The target is a DUF433 domain-containing protein from Saliphagus, and the sequence used here may be just one domain of it.

Target sequence: MTITSDEEVLGGEPRIEGTRIAVRHVAGKVIDAGHPPAYVADQLDCSLASVYEALSYYYDNPEEMRAADRANAAAFERVRDSSIKPKEPIS

The binding site is mostly helical. It includes the target's R24, H25, G28 and K29, the stretch from D42 to L44, and a surface running from N72 through F76 to R80. Loops add residues such as L10, R20 and D45. Facing this site is a minibinder of 77 residues.

Starting design: GVSAEVYQTRDGRFRIEIERDGRRREVTVKNAIKAADVLHRLFPSKEGTVIVHLPDGEAVRVPVAESDAFFNMLLLQ

The two are predicted to dock like this:
């Protein structure tokens, strides 16, 4: 078993067991960015088998994956909106 | 006490400047997942705020409690 969920890790997002690598991270790199699975496994320091199990989970759980994307995007925007910084100083 | 400041480089790596009990040190990690792991080790209570510097010069104040969501989005950009 390589995909698990824990409320205290990544807000309960499904992840590769023993890591903080979410299924969404793998799907984003492979599917959205178009990187080969073996490249992604190397970049994230996980097994190629784990990458394929994460992709399998992603395609088998589309509603859960969409909900996780929305929640993560909302959290990211809250942090960014509270910390907007000006452009580089004029040189 | 412990404080940290994070710098994302253009190659996707992260340089983390750590100050603990008046001592400074630096670690470089290869991706956002590793950077979040370092922060969770430094701030086990999840209290505190770190400044994250992006490659374009923008600096974002990130609460440690929300650092996973922030670094997750950086990983996917």
């Amino acid at each position: 078993m390589t995909i698990t969920s824990d409320e205290e890790v990544l807000g309960g997002e499904p992840r590769i067991e023993g890591t903080r690598i979410a299924v969404r991270h793998v799907a984003g790199k492979v599917i959205d960015a178009g990187h080969p699975p073996a490249y992604v496994a190397d970049q994230l320091d996980c097994s190629l088998a784990s990458v394929y199990e994460a992709l399998s989970y992603y395609y088998d759980n589309p509603e859960e994956m969409r909900a996780a994307d929305r929640a993560n995007a909302a959290a990211f925007e809250r942090v960014r909106d509270s910390s907007i910084k000006p452009k580089e100083p004029i040189s | 006490g412990v404080s940290a400041e994070v710098y994302q480089t253009r190659d996707g790596r992260f340089r983390i400047e750590i100050e603990r009990d008046g001592r400074r040190r630096e670690v470089t990690v290869k991706n956002a997942i590793k950077a979040a792991d370092v922060l969770h080790r430094l701030f086990p209570s999840k209290e505190g705020t770190v400044i994250v510097h992006l490659p374009d010069g923008e600096a974002v104040r990130v609460p440690v409690a929300e650092s996973d969501a922030f670094f997750n989005m950086l990983l996917l950009q």

All structures and binding changes here come from computer prediction, not from measurement. Each design is built on the current lead, the best design up to that point, and compared with it.

## Design 1: D37R

Problem: What happens when D37R reverses a charge in the binder's first helix?

Solution: The design is predicted to bind worse. D37 lies at the edge of contact with the target's R20, and with arginine in its place the binder cannot be positioned reliably. A positive charge beside R20 is a plausible cause. The starting design remains the current lead.

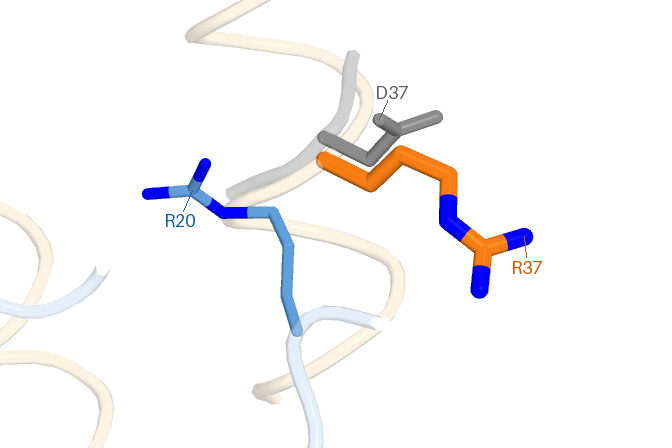
D37R near the target's R20, with the old side chain gray, the new one orange and target residues blue. Each close-up shows one of several predicted models, with close polar atoms joined by dashes; some don't hold up in repeat predictions, and the text doesn't count them.

## Design 2: I33V

Problem: How does the binder respond to I33V, which trims a carbon from a side chain in the same helix?

Solution: Predicted affinity stays about the same. I33 rests against the target's R20, I21 and H25, whereas valine only grazes these and L44. Meanwhile, the binder's D37 settles against R20. A slightly smaller hydrophobic residue seems tolerable, but the change is not kept.

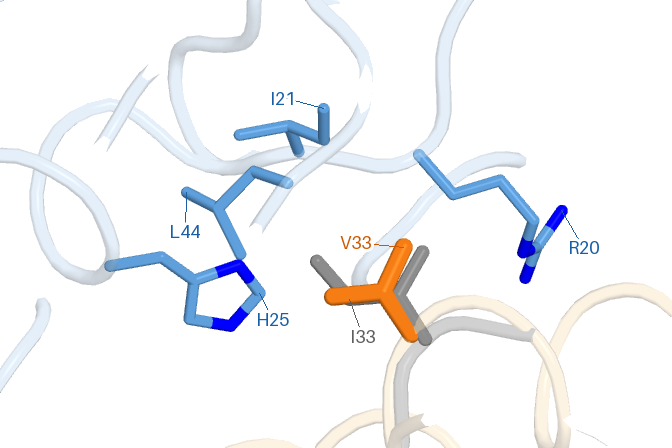
I33V with the target's R20, I21, H25 and L44.

## Design 3: I33L and V62K

Problem: What follows from combining I33L in the first helix with V62K in the fifth strand?

Solution: The modelled interaction gets weaker, and both changes are dropped. Originally I33 meets the target's R20, I21 and H25, and V62 meets its V79; the new complex is too uncertain to read. Leucine branches differently from isoleucine, and lysine brings charge to a hydrophobic contact, so either or both could be responsible.

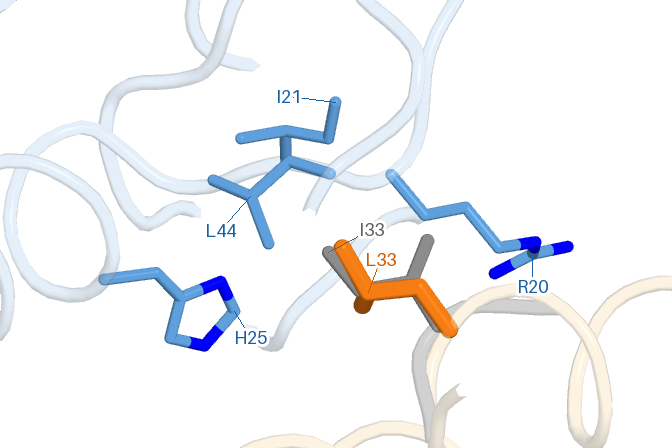
I33L with the target's R20, I21, H25 and L44.

## Design 4: M73A

Problem: What does M73A do by cutting a long side chain in the second helix down to a methyl group?

Solution: It is expected to leave affinity roughly unchanged. Methionine lies against the target's N72 and F76, and alanine retains the F76 contact. The binder's N72 loses its hydrogen bond to the target's N72, while the binder's A59 picks up the target's P86. Methionine's length appears dispensable. The current lead stands.

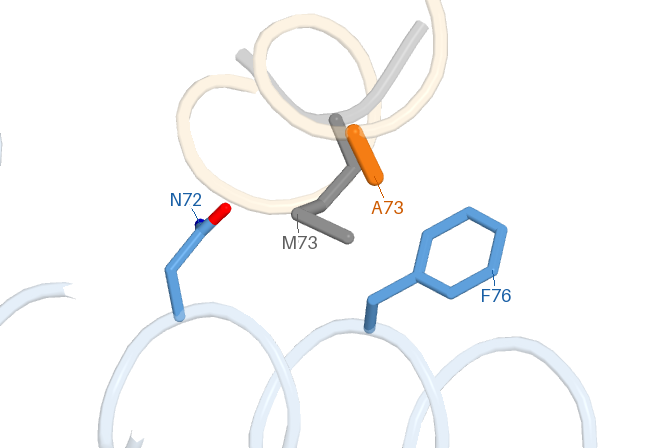
M73A with the target's N72 and F76.

## Design 5: I33E

Problem: How does the design fare with I33E, an acidic residue in the first helix?

Solution: Predicted affinity decreases. Isoleucine's contacts with the target's R20, I21 and H25 give way to a complex with no dependable arrangement. Although R20 might seem a partner for glutamate, the likely cost of placing charge in a packed spot appears to outweigh any attraction. I33 stays.

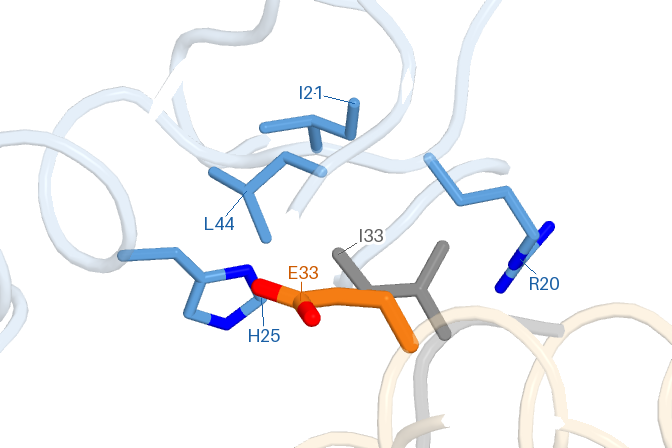
I33E with the target's R20, I21, H25 and L44.

## Design 6: L75F

Problem: What comes of L75F, which places an aromatic ring near the end of the second helix?

Solution: This design is predicted to bind better. Like leucine, phenylalanine nestles against the target's H25, K29 and L44 and makes a backbone hydrogen bond to K29. Its broad ring probably covers that surface more fully. Elsewhere, the binder's D37 gains a salt bridge to the target's R20, and I33 loses touch with the target's I21. L75F joins the current lead.

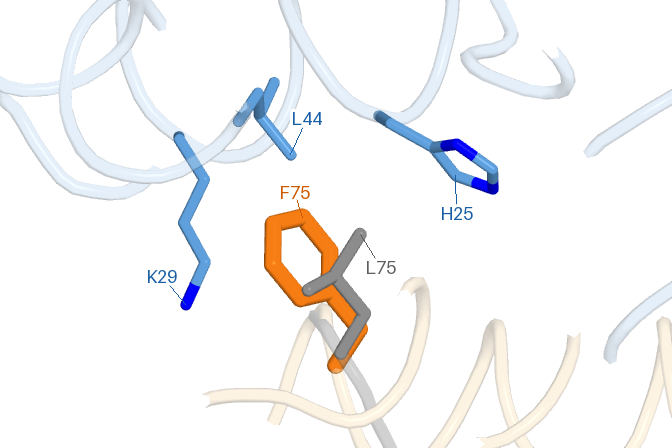
L75F with the target's H25, K29 and L44.

## Design 7: T9F and M73Q

Problem: What is the effect of T9F in the first strand together with M73Q in the second helix?

Solution: The pair is expected to enhance affinity. Position 9 has no consistent target contact before or after. In the current lead, M73 lies against the target's A73 and F76; glutamine keeps F76 and forms a hydrogen bond with the target's N72. That bond is a tempting explanation, but this design cannot separate the two changes. Both are carried forward.

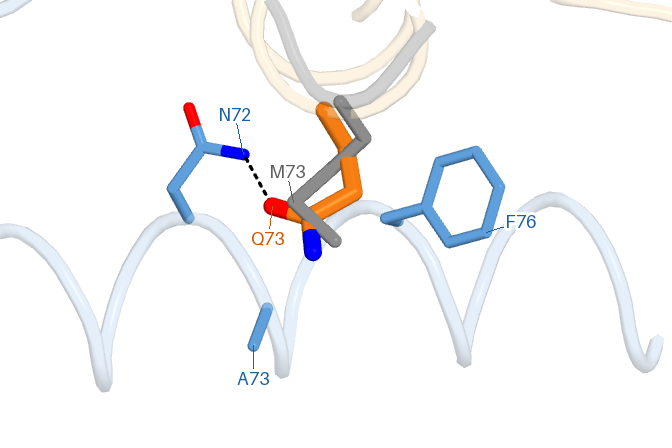
M73Q with the target's N72, A73 and F76.

## Design 8: L76T

Problem: What happens when L76T puts a small polar residue at the end of the second helix?

Solution: The modelled interaction gets much weaker. Leucine fits against the target's R24, H25 and G28, while threonine just brushes R24. Glycine has no side chain, so G28 probably leaves a hollow that leucine can fill and threonine cannot reach. L76 is retained.

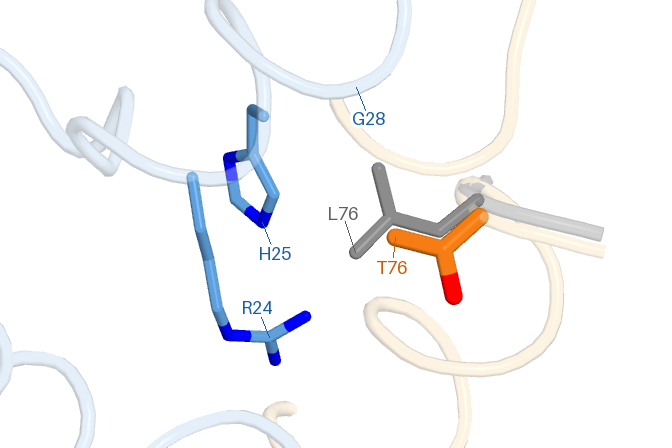
L76T with the target's R24, H25 and G28.

## Design 9: F75L

Problem: With F9 and Q73 now present, what does F75L do by restoring the original leucine?

Solution: Predicted affinity decreases sharply. Leucine preserves the contacts with the target's H25 and K29, including the backbone hydrogen bond, but loses L44. The binder's Q73 also loses its bond to the target's N72, although H40 gains one to the target's R20. The swap in both directions suggests that the ring spans this patch better, and F75 stays.

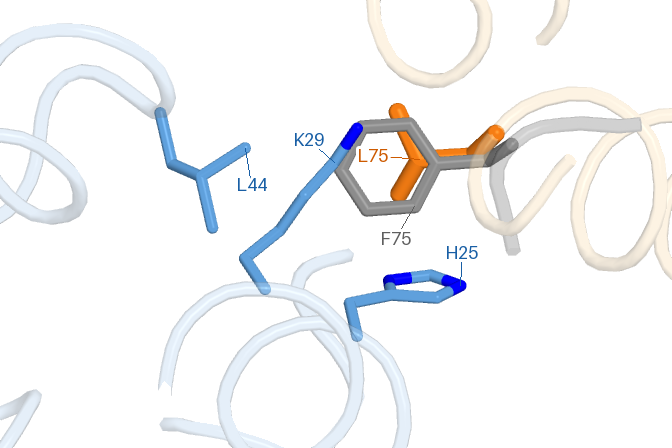
F75L with the target's H25, K29 and L44.

## Design 10: K46M

Problem: How does K46M, which removes a positive charge from a binder loop, affect the complex?

Solution: The design is predicted to bind about as well as the current lead. K46 sits near the target's similarly charged R20, and methionine finds no lasting partner. The binder's H40 gains a hydrogen bond to R20 and E58 meets the target's R80, while P63 leaves the target's V79. Any repulsion relieved seems minor or offset, and the change is not adopted.

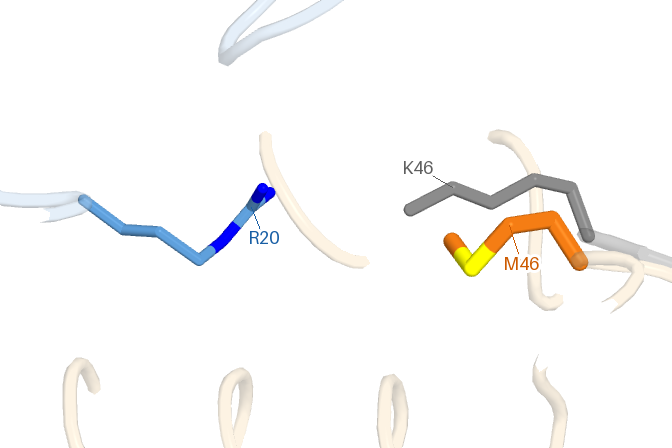
K46M with the target's R20.

## Design 11: I33D

Problem: What results from I33D, which puts a short acidic side chain in the first helix?

Solution: It is expected to reduce affinity greatly. In the current lead, I33 sits against the target's H25 and L44; with aspartate, no trustworthy placement emerges. Since valine is tolerated and both acids do poorly, this position probably needs a nonpolar residue. The change is discarded.

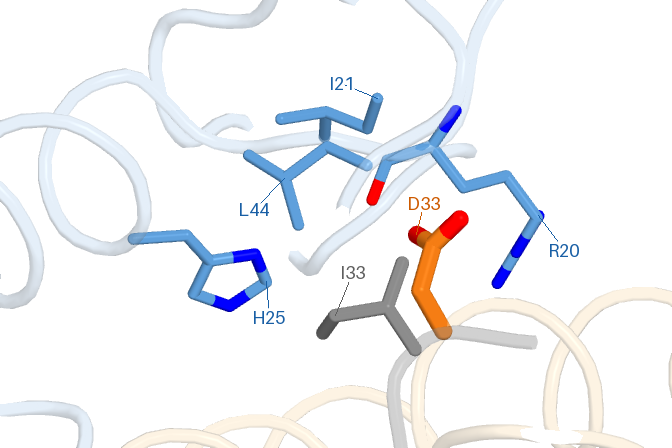
I33D with the target's R20, I21, H25 and L44.

## Design 12: Q73M

Problem: What happens when Q73M brings methionine back to the second helix while F9 remains?

Solution: The modelled interaction holds about steady. Glutamine's hydrogen bond to the target's N72 disappears, and methionine lies along the target's N72, A73 and F76. The bond therefore cannot be credited with the gain in design 7. T9F may have contributed, though the contacts do not show how. The current lead keeps Q73.

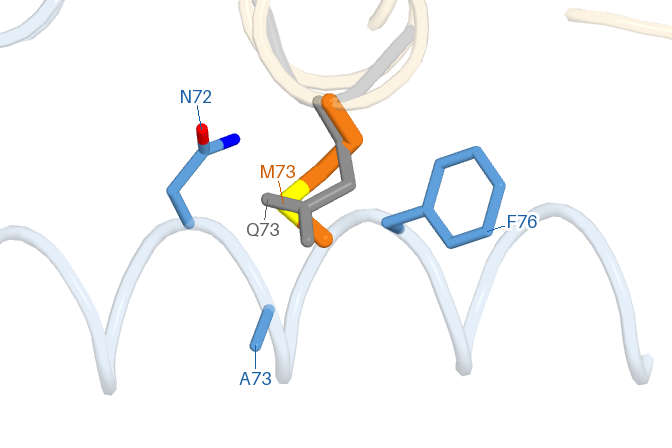
Q73M with the target's N72, A73 and F76.

## Design 13: K30F

Problem: How does the binder fare when K30F exchanges a loop lysine for an aromatic residue?

Solution: It is predicted to bind worse. K30 forms a salt bridge with the target's D45, donates a hydrogen bond to the backbone of D42 and leans on Q43. Phenylalanine sustains none of these, and the binder's L76 also slips off the target's G28. This acidic patch appears to favor a positive hydrogen bond donor, so K30 remains.

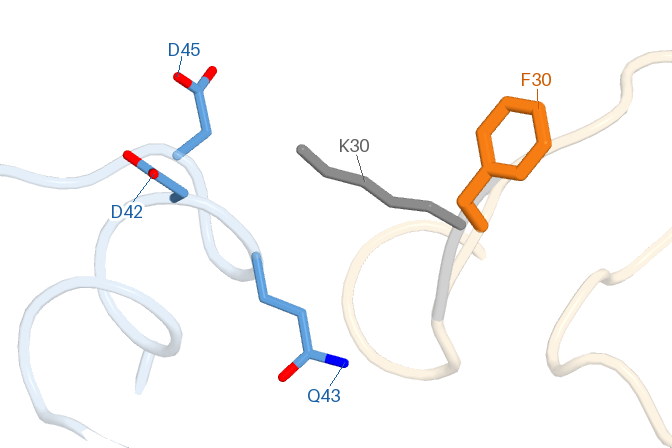
K30F with the target's D42, Q43 and D45.

## Design 14: Q73L

Problem: What does Q73L do by introducing a branched hydrophobic side chain into the second helix?

Solution: Predicted affinity decreases. Leucine still touches the target's F76 but cannot hydrogen bond to its N72. The binder's F70, L74 and L76 lose contact with the target's V79, F76 and R24, respectively, while A69 gains the target's A75. Alanine and methionine manage without that bond, so leucine's branched bulk more likely disturbs how the helix sits. The change is dropped.

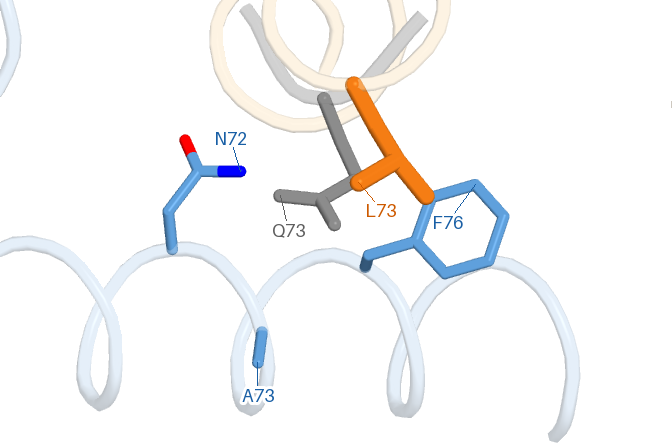
Q73L with the target's N72, A73 and F76.

## Design 15: L76K

Problem: What follows when L76K places a long, positive side chain at the end of the second helix?

Solution: This change is expected to reduce affinity. Leucine's fit against the target's R24, H25 and G28 is replaced by glancing contacts with the target's K29, D32 and D69. The nearby acids apparently do not make up for the lost packing, which agrees with the threonine result. L76 stays.

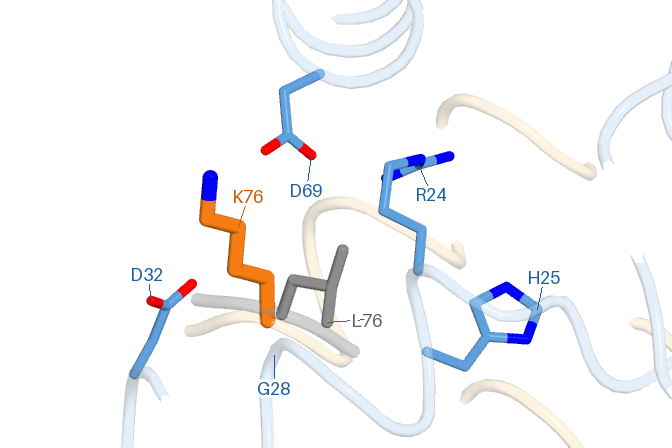
L76K with the target's R24, H25, G28, D32 and D69.

## Design 16: N72S

Problem: How does N72S, which shortens a polar side chain in the binder's second helix, alter the interaction?

Solution: The modelled interaction gets much stronger. Asparagine hydrogen bonds to the target's H25 and N72 and presses against H25. Serine keeps both interactions with H25 and gives up the bond to N72. The contacts alone do not explain the gain, though a smaller side chain may let the helix settle more comfortably. N72S enters the current lead.

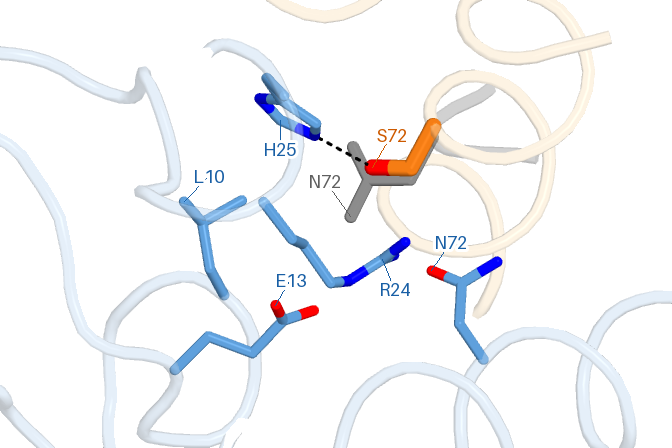
N72S with the target's L10, E13, R24, H25 and N72.

## Design 17: E17V

Problem: What is the effect of E17V in the binder's second strand?

Solution: Predicted affinity hardly moves. Neither glutamate nor valine makes a persistent contact with the target, which fits the neutral outcome. The change is not kept.

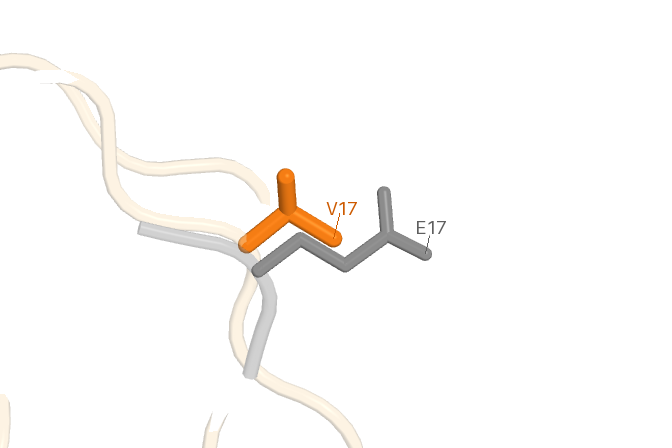
E17V, with no target residue close enough to be drawn.

## The resulting design

The best design overall is design 16, which carries T9F, N72S, M73Q and L75F and is predicted to bind far better than the starting design. Its interface is modelled with confidence.

Final design: GVSAEVYQFRDGRFRIEIERDGRRREVTVKNAIKAADVLHRLFPSKEGTVIVHLPDGEAVRVPVAESDAFFSQLFLQ

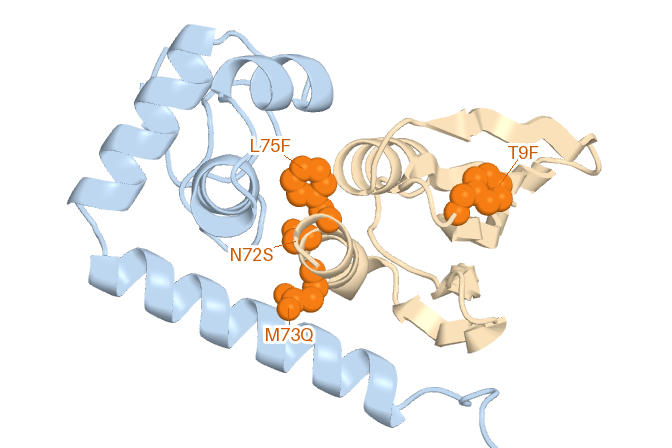
The whole final complex, with the target pale blue, the binder pale orange and side chains that differ from the start shown as orange spheres.

## What this target wants

The predictions favor a binder that fits closely around the target's H25. That means an aromatic ring at binder position 75 spanning H25, K29 and L44, leucine at 76 over R24, H25 and G28, and a small serine at 72 that hydrogen bonds to H25. Position 33 suits a nonpolar isoleucine or valine. Position 73 is more permissive, accepting glutamine, methionine or alanine beside the target's F76.

Around this core, the predictions favor complementary charges, with the binder's K30 facing the target's D45 and its D37 facing R20. In the final model, the binder's K34 and D68 reinforce those pairings, and V60, V62 and F70 cover the target's V79, although none of these is tested alone.

The changes to avoid, by the same predictions, are acids at 33, arginine at 37, phenylalanine at 30, leucine at 73 or 75, and threonine or lysine at 76. Shape and fit appear to count for more here than an additional hydrogen bond.